# Editing a minibinder against MraZ

Our target is the transcriptional regulator MraZ from Fibrobacteraceae.

Target sequence: MELNAFIGNAKTAIDEKGRSSFPREFRRLLSEEESSSLILAYGSRDSLILFTLEEYRKFIAKIESRPQTSKNVRFNRMFKANSHYVSLDGQNRILLSKNDIAYAKLDGEVLYVARSGKSAELWNPSIYNEKFGFNTEEDFNEFDAGFFDDEPSGDVDENR

Starting binder sequence: GLSEEEKEEIIREILQEYANMYREFFRGGDDDDDEPVELDEEDEELLKGLFPDDIEEILRELE

Modelled complex:
């Protein structure tokens, strides 16, 4: 069975006009229709999210299915209002706006990080590494202790 | 009417709430992430430019 989702990450270039090369491994999974109807939205502060149209519709359905509190209604409106269509051009690039670049603080390079399904986060590689990288043995040990444990989380093994 | 200073304070609060909502939604709302997202002046200018219609609607509703 072929995995029909993006996996891994890839660092690519972005030029001064906002054209970002799209990872070839992700491109292979897109149909022509999908590649002409991608959607770029704001993610958490300092990141963008790229969706196929189908992944975007699933996300919107999910956020609209939550209770319609004032906070949730505002989030839904903001998220949709700041989403925009992008498409791959003939050189397999997408065009990011000046606001996209400023929001994610992009500078010369973009890190594409696979998300769920055919979606990916776009990050400044340095910022991503600062937030999620393992720069010390201590950082890695804390992550590894929880991440690879198949049993319920136990912060401390009781001696007895 | 709201004064200009009152409008600016309300706008700052709106922008802070937006940043917090984005963090919560995409980070899963961990308890350790309850601290407000820090926004500097450049962040505020950017976000204000991104959401002008939504901000205007909220301000109108507060009158």
């Amino acid at each position: 069975m072929e995995l029909n989702a993006f996996i891994g990450n890839a660092k690519t270039a972005i030029d001064e006009k906002g054209r970002s090369s799209f990872p070839r491994e992700f491109r292979r999974l897109l149909s022509e229709e999908e590649s002409s109807s991608l959607i770029l939205a704001y993610g958490s502060r300092d990141s963008l999210i790229l969706f196929t149209l189908e992944e975007y519709r699933k996300f919107i359905a999910k956020i609209e299915s939550r209770p319609q509190t004032s906070k949730n209604v505002r989030f839904n409106r903001m998220f949709k209002a700041n989403s925009h269509y992008v498409s791959l051009d003939g050189q397999n690039r997408i065009l990011l706006s000046k606001n996209d670049i400023a929001y994610a603080k992009l500078d010369g390079e973009v890190l594409y990080v696979a998300r769920s399904g055919k979606s990916a986060e776009l990050w400044n590689p340095s910022i991503y590494n600062e937030k999620f990288g393992f720069n010390t043995e201590e950082d890695f040990n804390e992550f590894d202790a929880g991440f690879f444990d198949d049993e319920p989380s136990g912060d401390v093994d009781e001696n007895r | 009417g709201l004064s200009e200073e009152e409008k600016e304070e309300i706008i700052r609060e709106i922008l802070q709430e937006y940043a917090n909502m984005y963090r919560e939604f995409f980070r899963g709302g961990d308890d350790d992430d309850d601290e407000p997202v820090e926004l500097d002046e450049e962040d505020e200018e950017l976000l204000k430019g991104l959401f002008p219609d939504d901000i205007e609607e909220i301000l109108r509703e507060l009158e």

Every structure and every effect on binding here is computed rather than measured.

## Trial 1: Y18→L/L47→M

We begin with the binder's Y18, in helix 1, and L47, in helix 2. The starting design has no reliable placement on the target, so neither has contacts we can name. With leucine and methionine there, predicted binding is essentially unchanged. The placement stays uncertain, and the starting design remains the parent sequence.

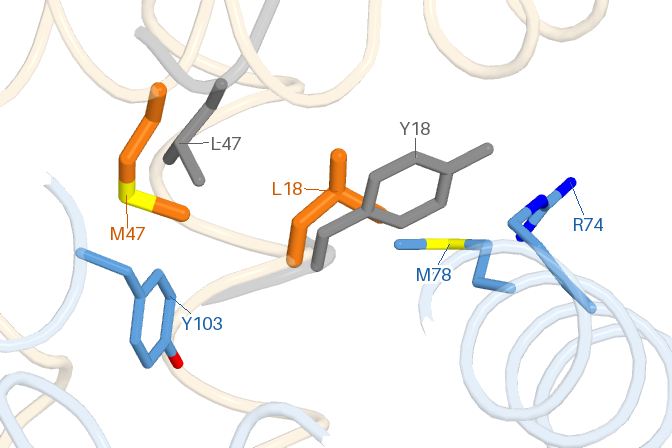
Y18→L/L47→M near target R74, M78 and Y103, with old side chains gray, new ones orange and target residues blue. Dashes in these pictures mark polar contacts in a single prediction; the discussion ignores those that don't recur across predictions.

## Trial 2: Y18→F/L50→I

Again without known contacts, we remove the hydroxyl from Y18 and move the branch point of L50, in helix 2. The result is a large predicted gain, and both edits enter the parent sequence.

The binder now settles into place, with F18 against target M78 and I50 against target Y42 and N99. Plausibly a fully nonpolar ring suits the methionine and isoleucine fits its site more neatly, but we cannot divide the credit.

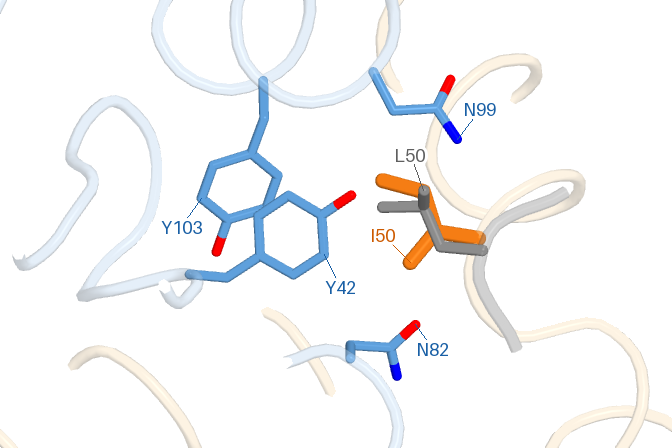
L50→I beside target Y42, N82, N99 and Y103.

## Trial 3: F25→W/L46→R

In helix 1, F25 rests on target R66 and F75; in helix 2, L46 touches target A102 and Y103. Swapping in tryptophan and arginine is predicted to boost binding, so we keep both.

W25 retains the old contacts and reaches target F59, K62 and I63, suggesting that this patch has room for a broader ring. R46 forms a salt bridge with target D46 and hydrogen bonds to the target backbone at A102 and Y103. Together these seem to outweigh its closeness to the positive target K105, and a lost salt bridge between binder E57 and target R74.

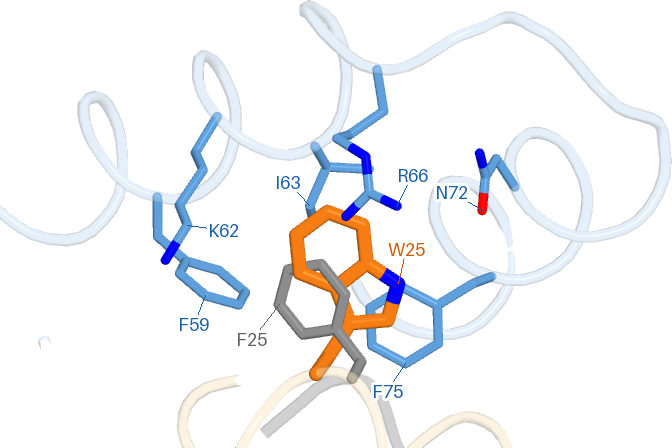
F25→W among target F59, K62, I63, R66 and F75.

## Trial 4: F26→Y/L39→I/D54→P

F26, in helix 1, nestles among target G43, I49, F59, F79 and R115. The binder's loop residue L39 touches target R45, while D54, in helix 3, meets target M78 and hydrogen bonds to N82. Changing all three brings a large predicted loss, and the parent sequence stands.

No dependable placement survives, so we can only speculate. Tyrosine may push a hydroxyl into a mostly oily pocket, and proline cannot supply aspartate's side-chain hydrogen bond.

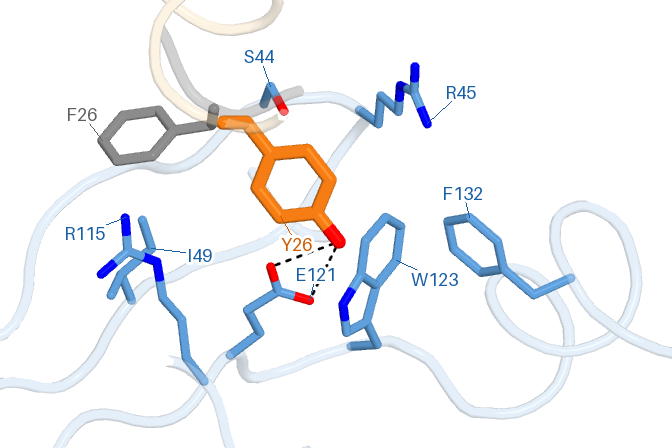
F26→Y with target S44, R45, I49, R115 and E121.

## Trial 5: R46→L/I50→F

Here R46, the partner of target D46, returns to leucine, and I50, lying against target Y42, N99, A102 and Y103, becomes aromatic. The pair is predicted to diminish binding sharply, and we keep neither.

The binder's position is again unresolved. Since leucine at 46 allows a defined complex in trial 2, crowding by F50 is a reasonable suspect, perhaps compounded by the missing salt bridge.

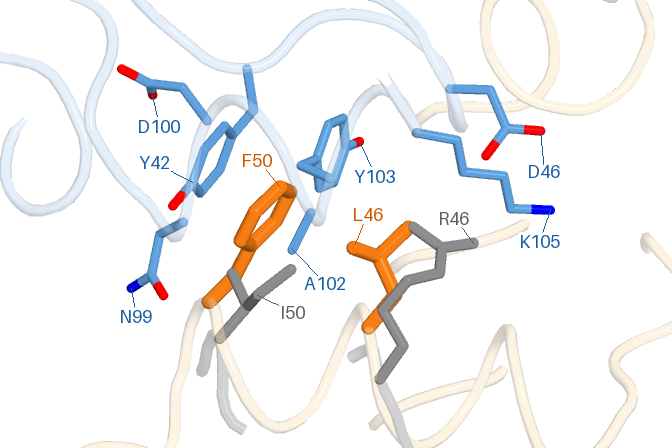
R46→L/I50→F laid onto the parent sequence's pose, near target Y42, D46, N99, A102 and Y103.

## Trial 6: Y22→Q/R27→E/D54→S

Y22, in helix 1, leans on target Y42, G43 and F75. R27, in the following loop, has no lasting partner, and D54 contacts target M78 and N82. These edits yield a large predicted gain, and all three join the parent sequence.

Q22 hydrogen bonds to the target backbone at Y42 and G43, and also to target Y103. E27 hydrogen bonds to target S44 and forms a salt bridge with R45, while S54 preserves aspartate's contacts. Elsewhere, binder E17 gains a salt bridge to target R74 as binder E24 loses one to K71. Better polar matching along target residues 42 to 45 is the likely explanation, though no edit is tested alone.

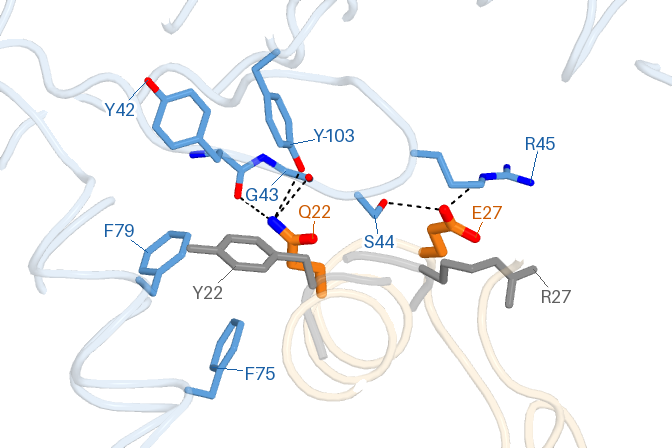
Y22→Q/R27→E alongside target Y42, G43, S44, R45 and Y103.

## Trial 7: E27→Q/S54→L/E61→D

E27 engages target S44 and R45, S54 meets target M78 and N82, and E61, in helix 3, pairs with target R77. Replacing them is predicted to diminish binding greatly, so the edits are dropped.

D61 keeps its salt bridge. Q27 holds on to target S44 but loses R45, and L54 touches target M78 without the bond to N82. Those missing polar links probably account for the loss.

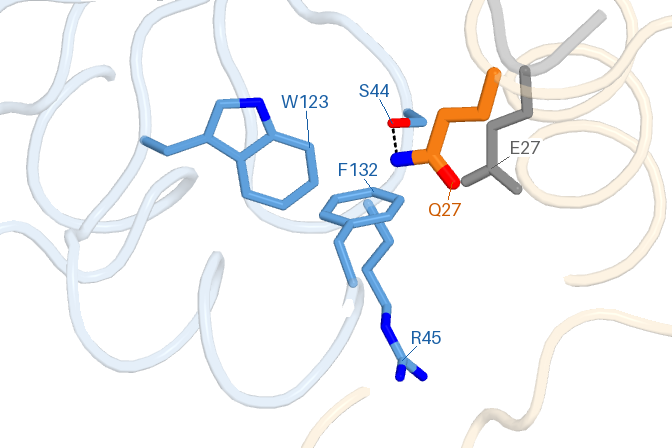
E27→Q next to target S44 and R45.

## Trial 8: M21→L/F51→L

M21, in helix 1, lies along target K71, N72 and F75. F51, in the loop after helix 2, spans target Y42, M78, N82 and Y103. Making both leucine gives a predicted loss, and we stay with the parent sequence.

L21 no longer reaches target N72, and L51 gives up target M78 and Y103. Leucine seems to lack the reach of either original, although this trial cannot tell us which matters.

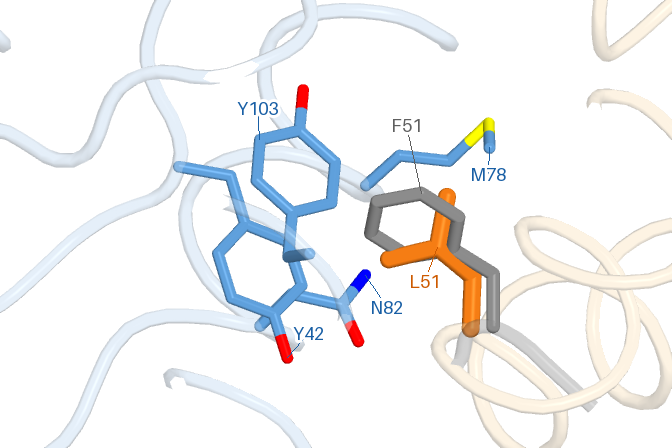
F51→L amid target Y42, M78, N82 and Y103.

## Trial 9: Q22→M/W25→F/R46→L

Q22 hydrogen bonds to target Y42, G43 and Y103, W25 covers the patch around target F59, and R46 pairs with target D46. A large predicted loss follows these edits, and none is retained.

M22 finds nonpolar contacts, including target F75 and F79, but makes no hydrogen bonds. L46 touches only target A102. F25 meets the same residues as tryptophan, with a smaller ring. We can infer that oily contact is a poor substitute for the polar bonds, though ring size may contribute too.

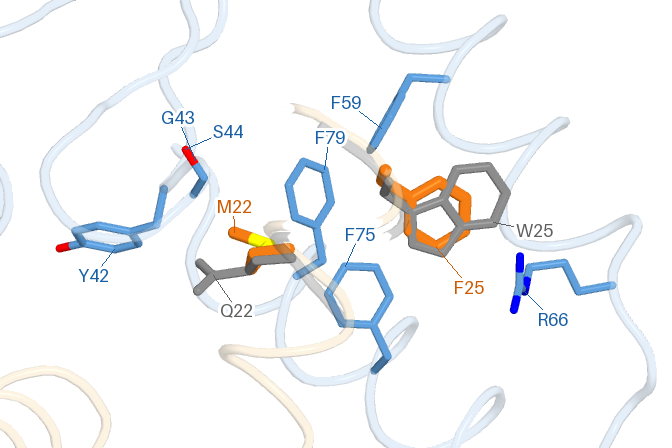
Q22→M/W25→F near target Y42, G43, F59, R66, F75 and F79.

## Trial 10: M21→L/F51→L/E57→D

We revisit M21, beside target K71, N72 and F75, and F51, between target Y42, M78, N82 and Y103. We also shorten E57, in helix 3, which only grazes target R77. This combination is predicted to diminish binding and is set aside.

D57 remains marginal, L21 again loses target N72, and L51 merely brushes target M78. The third edit apparently does nothing to make up for the thinner packing.

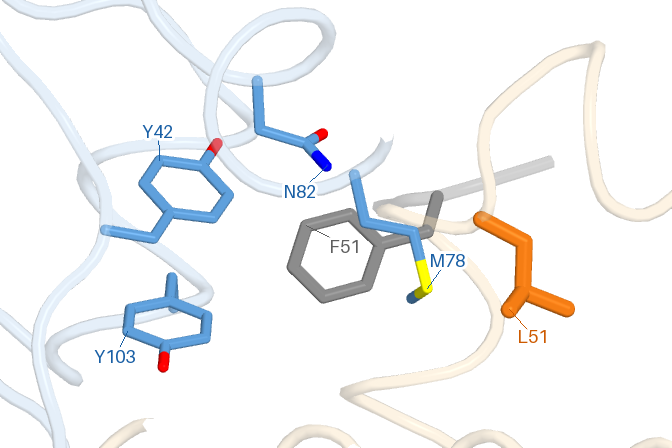
F51→L with target Y42, M78, N82 and Y103.

## Trial 11: I14→M/R46→D

I14, in helix 1, just reaches target M78. R46 bonds to target D46 and the Y103 backbone, close to K105. Lengthening the first and reversing the charge of the second produces a predicted loss, leaving the parent sequence in place.

M14 now rests against target M78, and the new aspartate pairs with target R45. That seems too little to replace arginine's bonds, and binder Q22 also slips away from target S44.

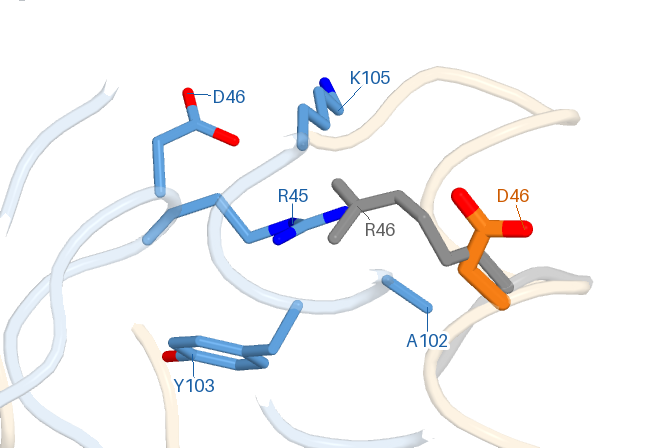
R46→D near target R45, D46, A102, Y103 and K105.

## Trial 12: E17→W/I50→V/E57→Q

E17, in helix 1, touches target K71 and forms a salt bridge with R74. I50 sits on target Y42, A102 and Y103, and E57 skims target R77. The three edits are predicted to diminish binding, and we discard them.

W17 spreads over target K71, R74 and F75, while binder E61 picks up a salt bridge to R74. V50 loses target A102, and Q57 stays peripheral. The smaller side chain at 50 or the lost charge at 17 could be responsible; the contacts do not settle it.

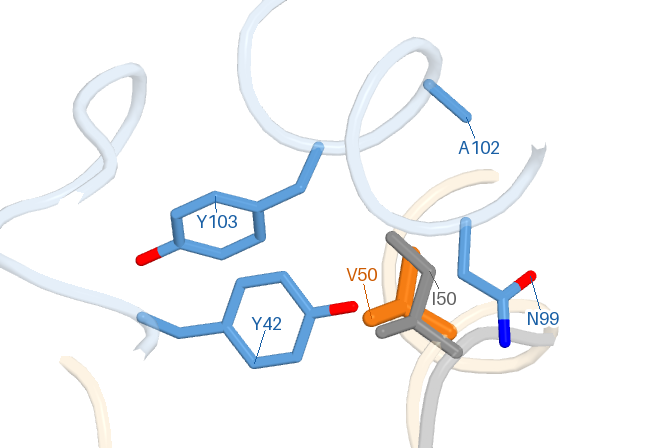
I50→V beside target Y42, N99, A102 and Y103.

## Trial 13: F26→E/R46→Y

F26 occupies the pocket lined by target I49, F59 and F79, and R46 pairs with target D46. With glutamate and tyrosine, the predicted loss is large, and neither goes forward.

We have no trustworthy complex to inspect. Burying a carboxylate among nonpolar residues is probably costly, even with target R115 nearby, and tyrosine cannot form arginine's salt bridge.

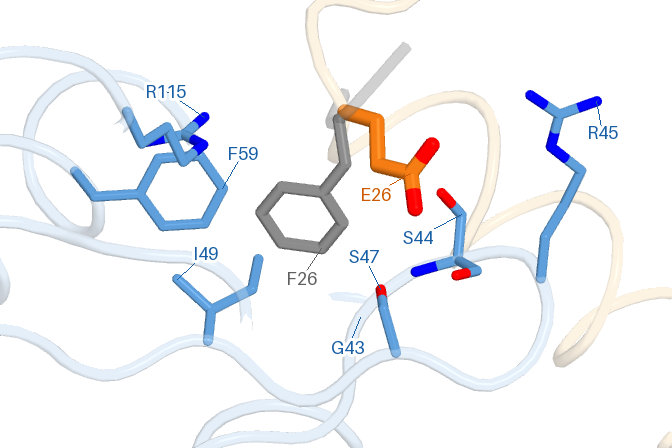
F26→E laid onto the parent sequence's pose, among target G43, I49, F59 and R115.

## Trial 14: D31→P/I58→L

The binder's D31 sits in a loop without a consistent target partner, and I58, in helix 3, touches target R74. Predicted binding hardly moves with these edits, so the parent sequence is unchanged.

P31 likewise finds no steady partner, and L58 still meets target R74. Both positions appear tolerant of these changes, presumably because no contact is sacrificed.

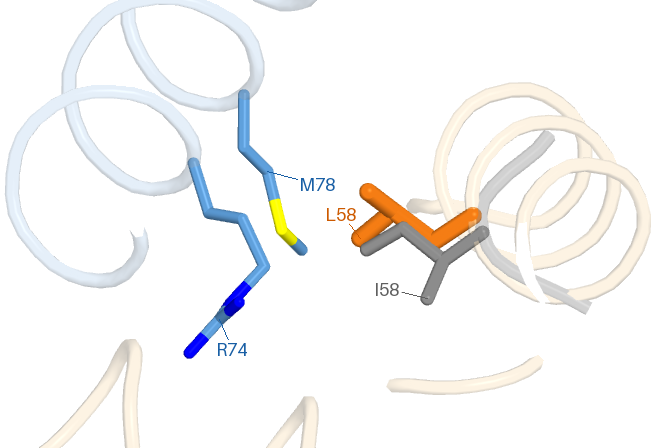
I58→L near target R74 and M78.

## Trial 15: L47→Y/F51→L

Binder residues L47 and F51 both lean on target Y103, and F51 also reaches target Y42, M78 and N82. This pair of edits is predicted to diminish binding substantially, and we leave it behind.

Y47 adds a hydrogen bond to target Y103, but L51 loses target M78 and Y103, and binder F26 parts from target R115. The loss exceeds those of the earlier F51→L trials, so the bulkier tyrosine may carry a cost despite its new bond.

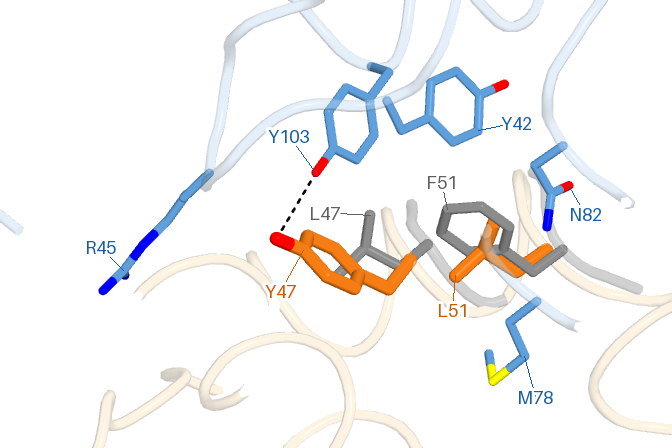
L47→Y/F51→L with target Y42, R45, M78, N82 and Y103.

## Trial 16: M21→L/I58→L

M21 contacts target K71, N72 and F75, and I58 contacts target R74. Turning both into leucine leaves predicted binding about level, and we keep the parent sequence.

L58 holds its contact, while L21 again loses target N72. That contact looks dispensable, although a new salt bridge from binder D31 to target K71 may compensate. By inference, F51→L is the likelier cause of the predicted losses in trials 8 and 10.

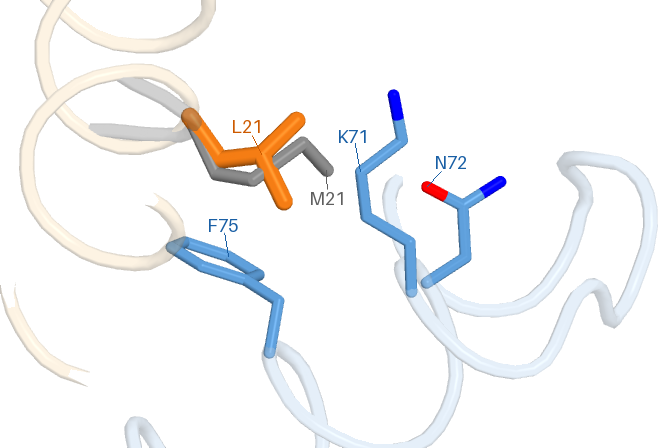
M21→L beside target K71, N72 and F75.

## The design with Y18→F/Y22→Q/F25→W/R27→E/L46→R/L50→I/D54→S

Our best design is the one from trial 6, which also carries the edits of trials 2 and 3. It has a confidently modelled interface and a large predicted gain over the start.

Final binder sequence: GLSEEEKEEIIREILQEFANMQREWFEGGDDDDDEPVELDEEDEERLKGIFPDSIEEILRELE

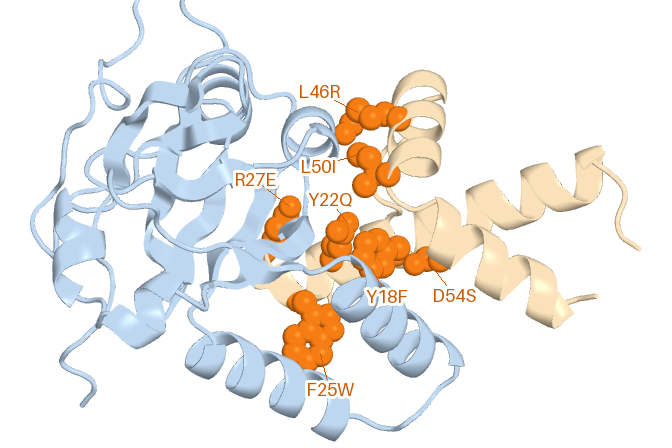
The whole final complex, with the target pale blue, the binder pale orange and side chains that differ from the start as orange spheres.

So what does MraZ want from a binder? Most edits arrive in groups, so we infer the individual roles. The predictions favor an aromatic face on helix 1: phenylalanine at 18 against target F75, M78 and F79, tryptophan at 25 across the patch around target I63, and phenylalanine at 26 beside target I49, F59 and F79. They also favor a second nonpolar cluster around target Y42 and Y103, built from leucine at 47, isoleucine at 50 and phenylalanine at 51.

Around these, the predictions favor matched polar groups: glutamine at 22 for the backbone of target Y42 and G43, glutamate at 27 for target S44 and R45, arginine at 46 for target D46, and a small hydrogen-bonding residue at 54 for target N82. The binder's acidic E17, D43 and E61 complement target R74, K105 and R77, respectively.

Leucine at 21 or 58 and proline at 31 appear tolerated. The predictions disfavor designs that put polar groups at 26, shrink the ring at 51 to leucine, change the size of 50, or give up the polar bonds at 22, 27, 46 and 54, even when new contacts appear in exchange.